Side-chain changes in a minibinder against a DUF2188 domain-containing protein

This site on a DUF2188 domain-containing protein posed a problem of mixed chemistry. Nonpolar side chains from a helix and a neighbouring strand lay among charged ones, and covering such a surface means displacing water from both kinds. All structures and outcomes here came from computation, with nothing measured at the bench.

Target sequence: MGLAEYMIVSEPDGWTVLHDGNAPHRYDTKEAAFEAAVAAASLAIRQGHEIHVSVPGRDAGNKTALGAKDSQGVQ

Starting binder, a helical design of 90 residues: SNFIARSYIELIKTIINFMKDLIADGNLSKEAKLSIVTLIRTVVPLLKIIKGMPGLSKKVQKETEEVEQKFKNFVSMPEVQEIIKKYMNN

The predicted pose of the binder on its target:
């Protein structure tokens, strides 16, 4: 029972979800990558894992990372 | 358990904040609107899971009510209601 991390990563030709050093699939959009990360995180919660999901905030139209900062009430 | 419930609560908060950021960016593509619909459809069963869990502390029950209200407030936004009407087949 440990921490399951899902990091949405911007790449030159799309988006990936990095989990445990693996990014096996590419997505055309940040939204599709996020949907995949959410599905994986939901399953990890059922297995008793703590989860952390983050999104990069440096691209045009992107916001700050949504993980721990959002859960700590930064308005 | 309280741990599992709180993990779902944090995931739901992350989902809501992501959708709010998409809307705040403006000029949503059709794909972004469809993703919001998918994410709304994802939050609903997560809330049902938490609300069906026995033995949650009063603190976690309050946190559940708060995140449910945050979700309801999000869904009530005029921009979101328009997306729901167009893309959720309701």
């Amino acid at each position: 029972m440990g921490l399951a991390e899902y990091m949405i990563v911007s790449e030159p030709d799309g988006w990936t979800v990095l989990h445990d050093g693996n990014a096996p699939h590419r997505y055309d959009t940040k939204e599709a990558a996020f949907e995949a990360a959410v599905a994986a995180a939901s399953l990890a919660i059922r297995q008793g894992h703590e989860i952390h999901v983050s999104v990069p905030g440096r691209d045009a139209g992107n916001k700050t990372a949504l993980g721990a900062k959002d859960s700590q009430g930064v308005q | 358990s309280n741990f599992i419930a709180r993990s779902y609560i944090e995931l739901i908060k992350t989902i809501i904040n992501f959708m709010k950021d998409l809307i705040a960016d403006g000029n949503l593509s059709k794909e972004a609107k469809l993703s919001i619909v998918t994410l709304i459809r994802t939050v609903v069963p997560l809330l049902k899971i938490i609300k069906g869990m026995p033995g949650l502390s009063k603190k976690v029950q309050k946190e559940t009510e708060e995140v449910e209200q945050k979700f309801k407030n999000f869904v009530s936004m005029p921009e979101v209601q328009e997306i729901i009407k167009k893309y959720m087949n309701n």

Each variant was made from, and compared with, the current lead, initially the starting binder. All changes were to the binder.

1. Leucine 11 to glutamate and threonine 14 to lysine sent computed binding sharply down. In the binder's first helix, Leu11 had sat among target Val38, Ala41, Ser42, Ile45 and Ile51, and Thr14 against target Phe34. The variant could not be placed reliably, probably because charges were costly to bury on this largely nonpolar surface.

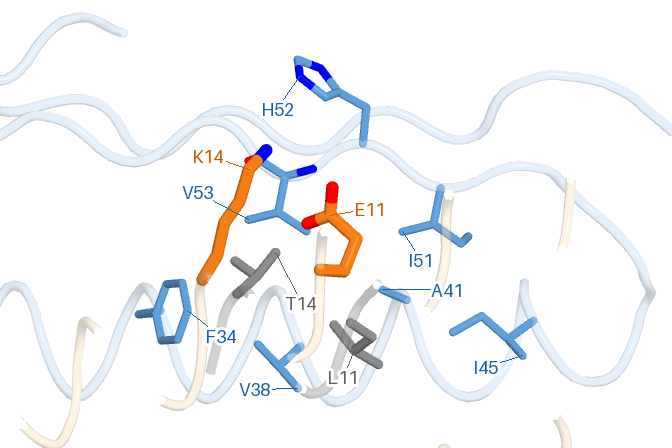
Leucine 11 to glutamate and threonine 14 to lysine, with old side chains gray, new ones orange and target residues, including Phe34, Val38 and Ile45, blue. Each close-up shows one of several predicted models, with close polar atoms joined by dashes; a bond that most other predictions lack is treated as absent in the text.

2. With lysine 13 to glutamine and serine 35 to glutamate, computed binding went down. Position 13 made no lasting contact either way. Ser35, in the binder's second helix, had hydrogen-bonded to target Glu35, and its replacement set a negative charge beside that carboxylate, suggesting repulsion.

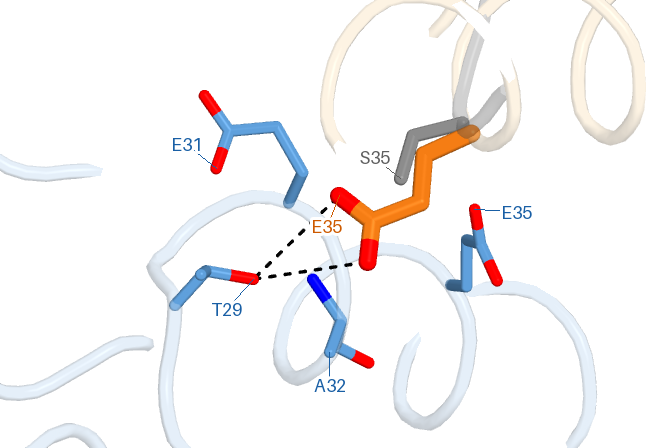
Serine 35 to glutamate near target Glu31, Ala32 and Glu35, with the old binder overlaid on the new pose.

3. Leucine 39 to glutamate left computed binding about level. This second-helix leucine had rested against target Phe34 and Glu35. Glutamate kept the Phe34 contact and came near the like charge of Glu35, and the contacts did not explain why that was tolerated.

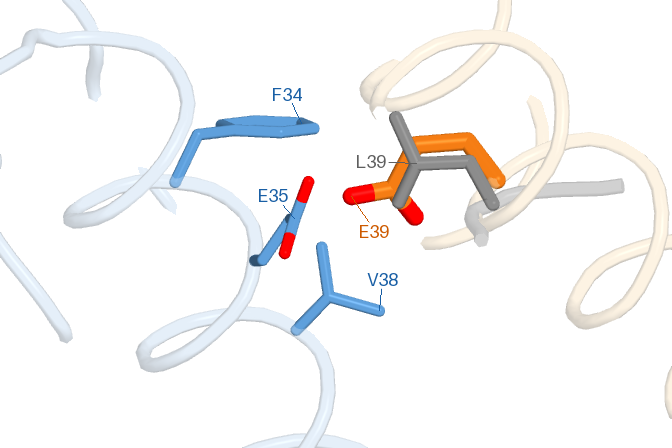
Leucine 39 to glutamate beside target Phe34, Glu35 and Val38.

4. Serine 7 to tyrosine and phenylalanine 18 to glycine brought computed binding down. Tyrosine kept serine's contact with target Ile45 and added His49 and Glu50. The binder's Phe18 had covered target Lys30, Glu31, Phe34 and Val55, whereas glycine only grazed Phe34. The binder resettled, gaining contacts with target Lys30 and Glu31 while its Ile15 left target Phe34. Losing the Phe18 ring probably outweighed the additions.

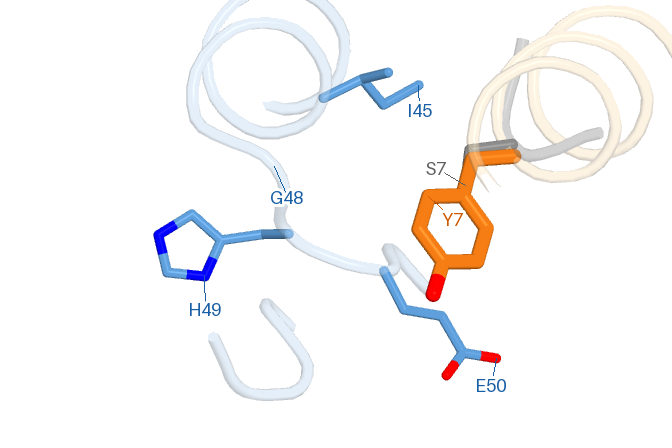
Serine 7 to tyrosine beside target Ile45, His49 and Glu50.

5. After leucine 11 to serine and glutamate 31 to aspartate, computed binding went far down, and no dependable complex emerged. The binder's Glu31 had only brushed target Thr29, so the likelier cause was a small, polar serine leaving Leu11's nonpolar patch unfilled.

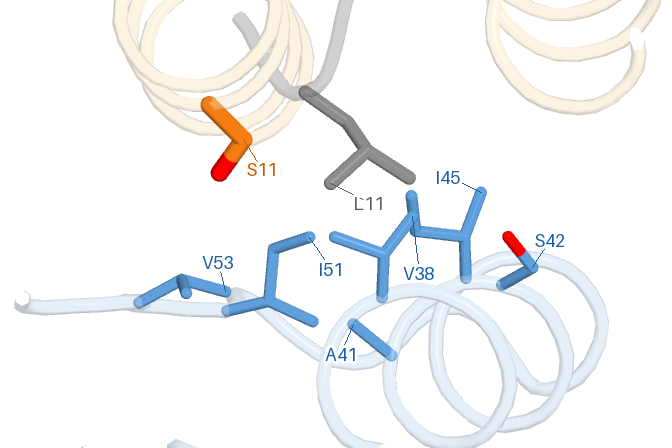
Leucine 11 to serine among target Val38, Ala41, Ile45 and Ile51.

6. Isoleucine 4 to tyrosine and serine 35 to arginine made little difference to computed binding. Tyrosine lay against target Ile45 and Gly48, where isoleucine had hardly reached Ile45. Arginine replaced serine's hydrogen bond to target Glu35 with a salt bridge. Despite the added contacts, the pair brought no net benefit and was not kept.

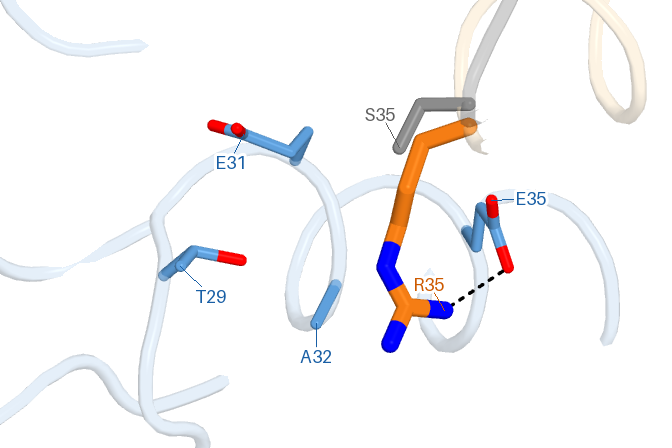
Serine 35 to arginine near target Glu31, Ala32 and Glu35.

7. Changing tyrosine 8 to lysine took computed binding down. Both first-helix side chains touched target Ile45, but a broad aromatic ring presumably covered that nonpolar residue better than a flexible, charged chain.

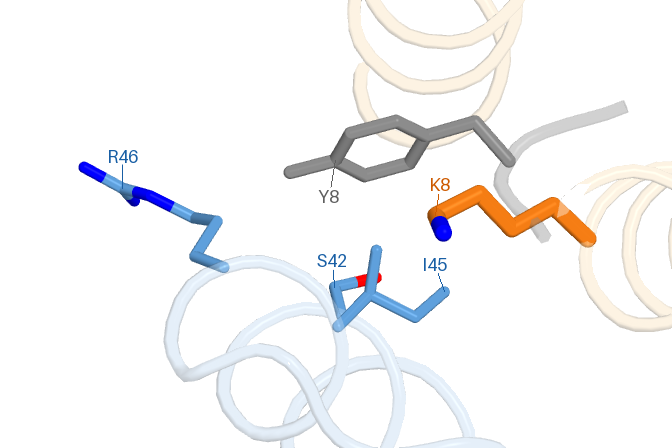
Tyrosine 8 to lysine near target Ser42, Ile45 and Arg46.

8. With isoleucine 4 to methionine, computed binding went up, and this variant became the current lead. Both residues, near the start of the first helix, only skimmed target Ile45, so the contacts left the gain unexplained.

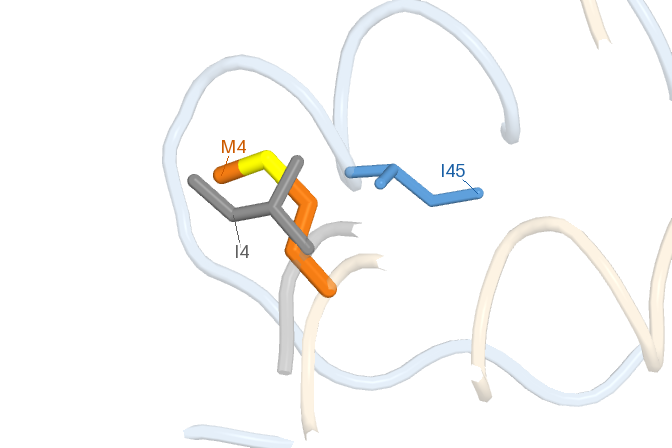
Isoleucine 4 to methionine beside target Ile45.

9. Serine 7 to glutamine and aspartate 25 to glutamate moved computed binding up. Glutamine kept the contact with target Ile45, reached Glu50 and hydrogen-bonded to the backbone of Ile51 in the target's strand. Farther along the first helix, glutamate formed a salt bridge with target Lys30, where aspartate had had no regular partner. Longer reach plausibly helped at either position, and both changes joined Met4 in the current lead.

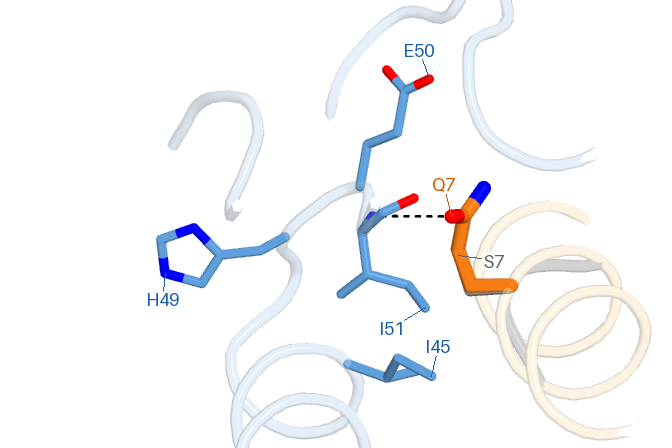
Serine 7 to glutamine near target Ile45, Glu50 and Ile51, with the old binder overlaid on the new pose.

10. Glutamine 7 to leucine drove computed binding steeply down. Leucine touched only target Ile45, and its side chain could not hydrogen-bond to the strand. The binder's Phe3 also lost target His49, and its Leu11 lost target Val38 and Ile45, suggesting that glutamine had helped seat this stretch of helix.

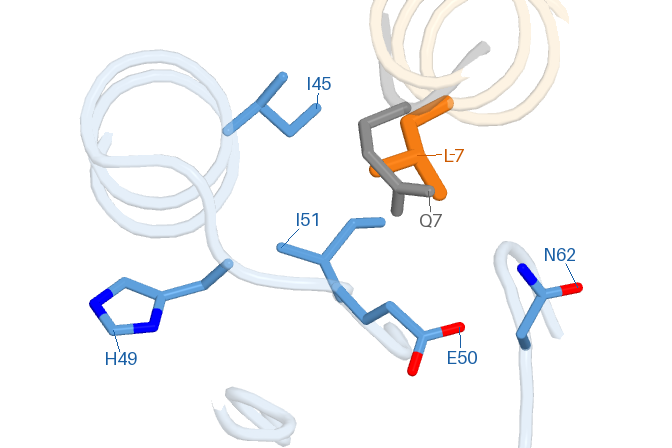
Glutamine 7 to leucine near target Ile45, Glu50 and Ile51.

11. Following glutamate 10 to lysine and leucine 46 to phenylalanine, computed binding went up. Glutamate had made no persistent contact, but lysine formed a salt bridge with target Glu50, lay against Ile51 and hydrogen-bonded to its backbone. On the second helix, phenylalanine covered target Val38 and Ser42, where leucine had just brushed Ser42. Either could have supplied the gain, and both entered the current lead.

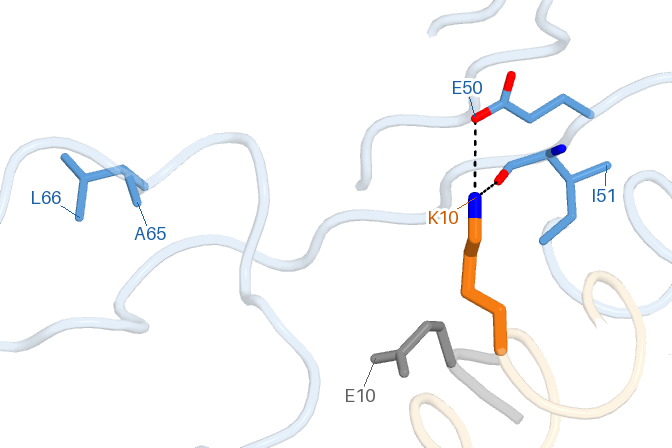
Glutamate 10 to lysine beside target Glu50 and Ile51.

12. Asparagine 17 to threonine and phenylalanine 18 to glutamate pushed computed binding far down, leaving the binder's placement uncertain. Its Asn17 had made no consistent contact, which pointed to position 18. There a carboxylate, in place of the ring, probably suited neither the target's nonpolar Phe34 and Val55 nor its acidic Glu31.

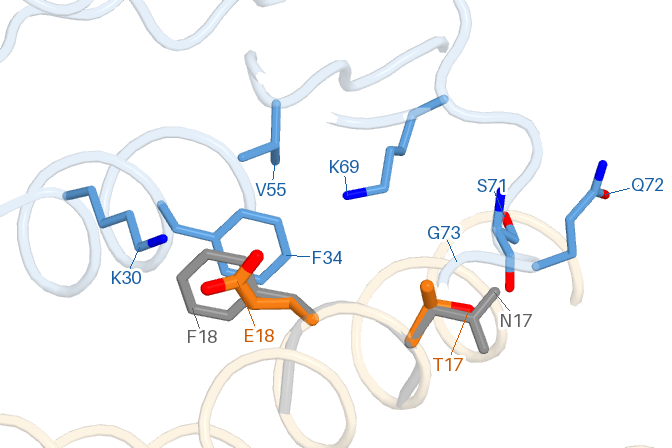
Asparagine 17 to threonine and phenylalanine 18 to glutamate near target Lys30, Phe34 and Val55, with the variant overlaid on the earlier pose.

13. With glutamate 65 to lysine and serine 76 to asparagine, computed binding held roughly steady. Neither third-helix position engaged the target before or after, and the current lead stood.

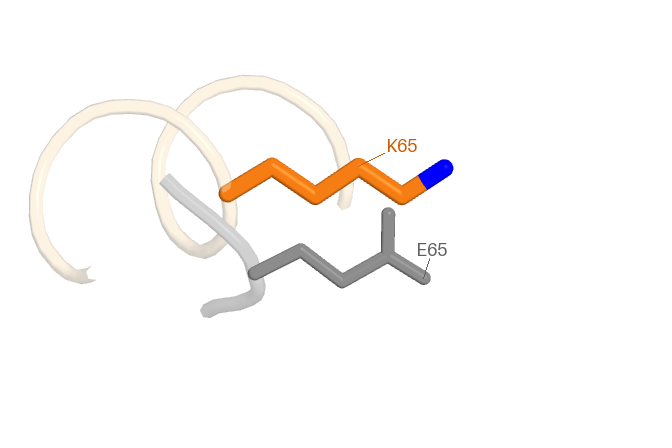
Glutamate 65 to lysine, with no target residue near enough to draw.

14. Alanine 24 to threonine and leucine 39 to proline sent computed binding a long way down. Threonine added a faint touch on target Arg58. Proline gave up leucine's contacts with target Phe34 and Glu35, and the binder's Ser35 lost its hydrogen bond to target Glu35. Since glutamate had been tolerated at position 39, distortion of the second helix by proline seemed likelier than a need for leucine.

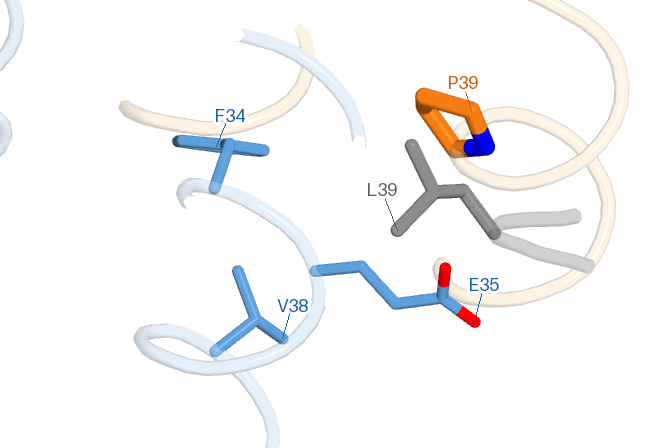
Leucine 39 to proline beside target Phe34, Glu35 and Val38.

15. Phenylalanine 3 to asparagine left computed binding essentially unchanged and was not kept. The ring had lain against target His49 and Glu50, whereas asparagine scarcely reached Glu50. The salt bridge from binder Lys10 to target Glu50 also disappeared, so neither ring nor bridge appeared essential.

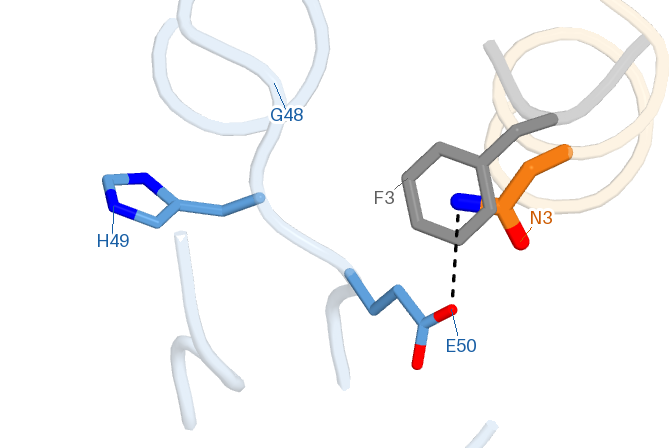
Phenylalanine 3 to asparagine near target Gly48, His49 and Glu50.

16. After glutamine 7 to tryptophan and threonine 14 to serine, computed binding went sharply down. Tryptophan touched target Ile45, Glu50 and Ile51 but lacked glutamine's backbone hydrogen bond. Threonine had fitted against target Phe34 and Val53, while serine only grazed those and Leu66. The binder moved, and its Lys10 lost the salt bridge. The missing hydrogen bond and looser fit may both have contributed.

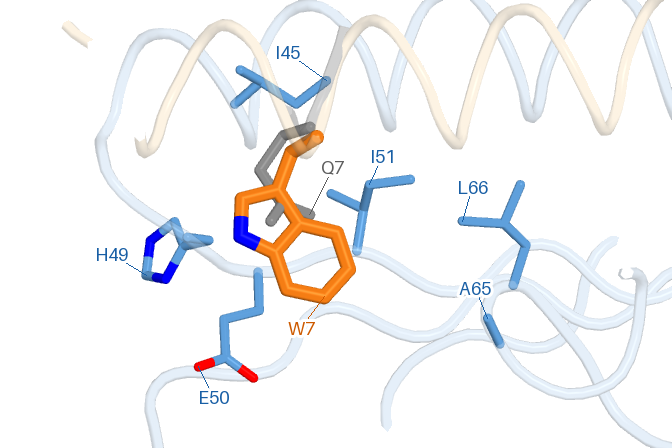
Glutamine 7 to tryptophan near target Ile45, Glu50 and Ile51.

17. Lysine 10 to isoleucine and leucine 11 to aspartate took computed binding far down, with no trustworthy bound arrangement. Isoleucine could not make lysine's polar bonds to the target strand, and aspartate brought charge to the patch Leu11 had filled. The result fitted the other polar replacements of Leu11, though none was tested alone.

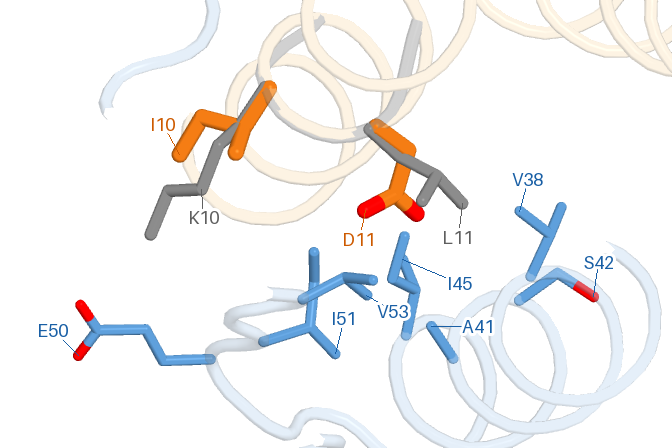
Lysine 10 to isoleucine and leucine 11 to aspartate near target Val38, Ile45, Glu50 and Ile51, with the variant overlaid on the earlier pose.

The best design overall was variant 11, with a confidently modelled interface and computed binding far above the start. It carried isoleucine 4 to methionine, serine 7 to glutamine, glutamate 10 to lysine, aspartate 25 to glutamate and leucine 46 to phenylalanine.

Final sequence: SNFMARQYIKLIKTIINFMKDLIAEGNLSKEAKLSIVTLIRTVVPFLKIIKGMPGLSKKVQKETEEVEQKFKNFVSMPEVQEIIKKYMNN

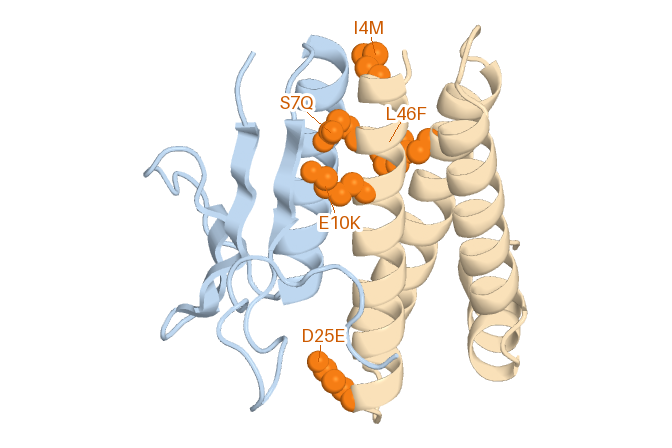
The final complex, with the target pale blue, the binder pale orange and side chains that differ from the start as orange spheres.

The predictions favored a binder whose first helix carried the interface through nonpolar side chains: Leu11 amid target Val38, Ala41, Ile45 and Ile51, Phe18 over target Phe34 and Val55, and Tyr8 against target Ile45. The binder's Thr14 and Ile15 filled in around target Phe34. Beside this core, the predictions favored glutamine at position 7, able to hydrogen-bond to the backbone of target Ile51, and methionine over isoleucine at position 4. The binder's Lys10 at the strand, Glu25 near target Lys30 and Phe46 over target Val38 and Ser42 each had support only as half of a pair of changes.

Binder positions 3, 39, 65 and 76 tolerated some substitution, and extra contacts did not guarantee a gain. Although much of the evidence came from paired changes, the predictions argued against polar or charged residues at binder position 11, loss of the ring at 8 or 18, leucine or tryptophan at 7, an acid at 35 and proline at 39.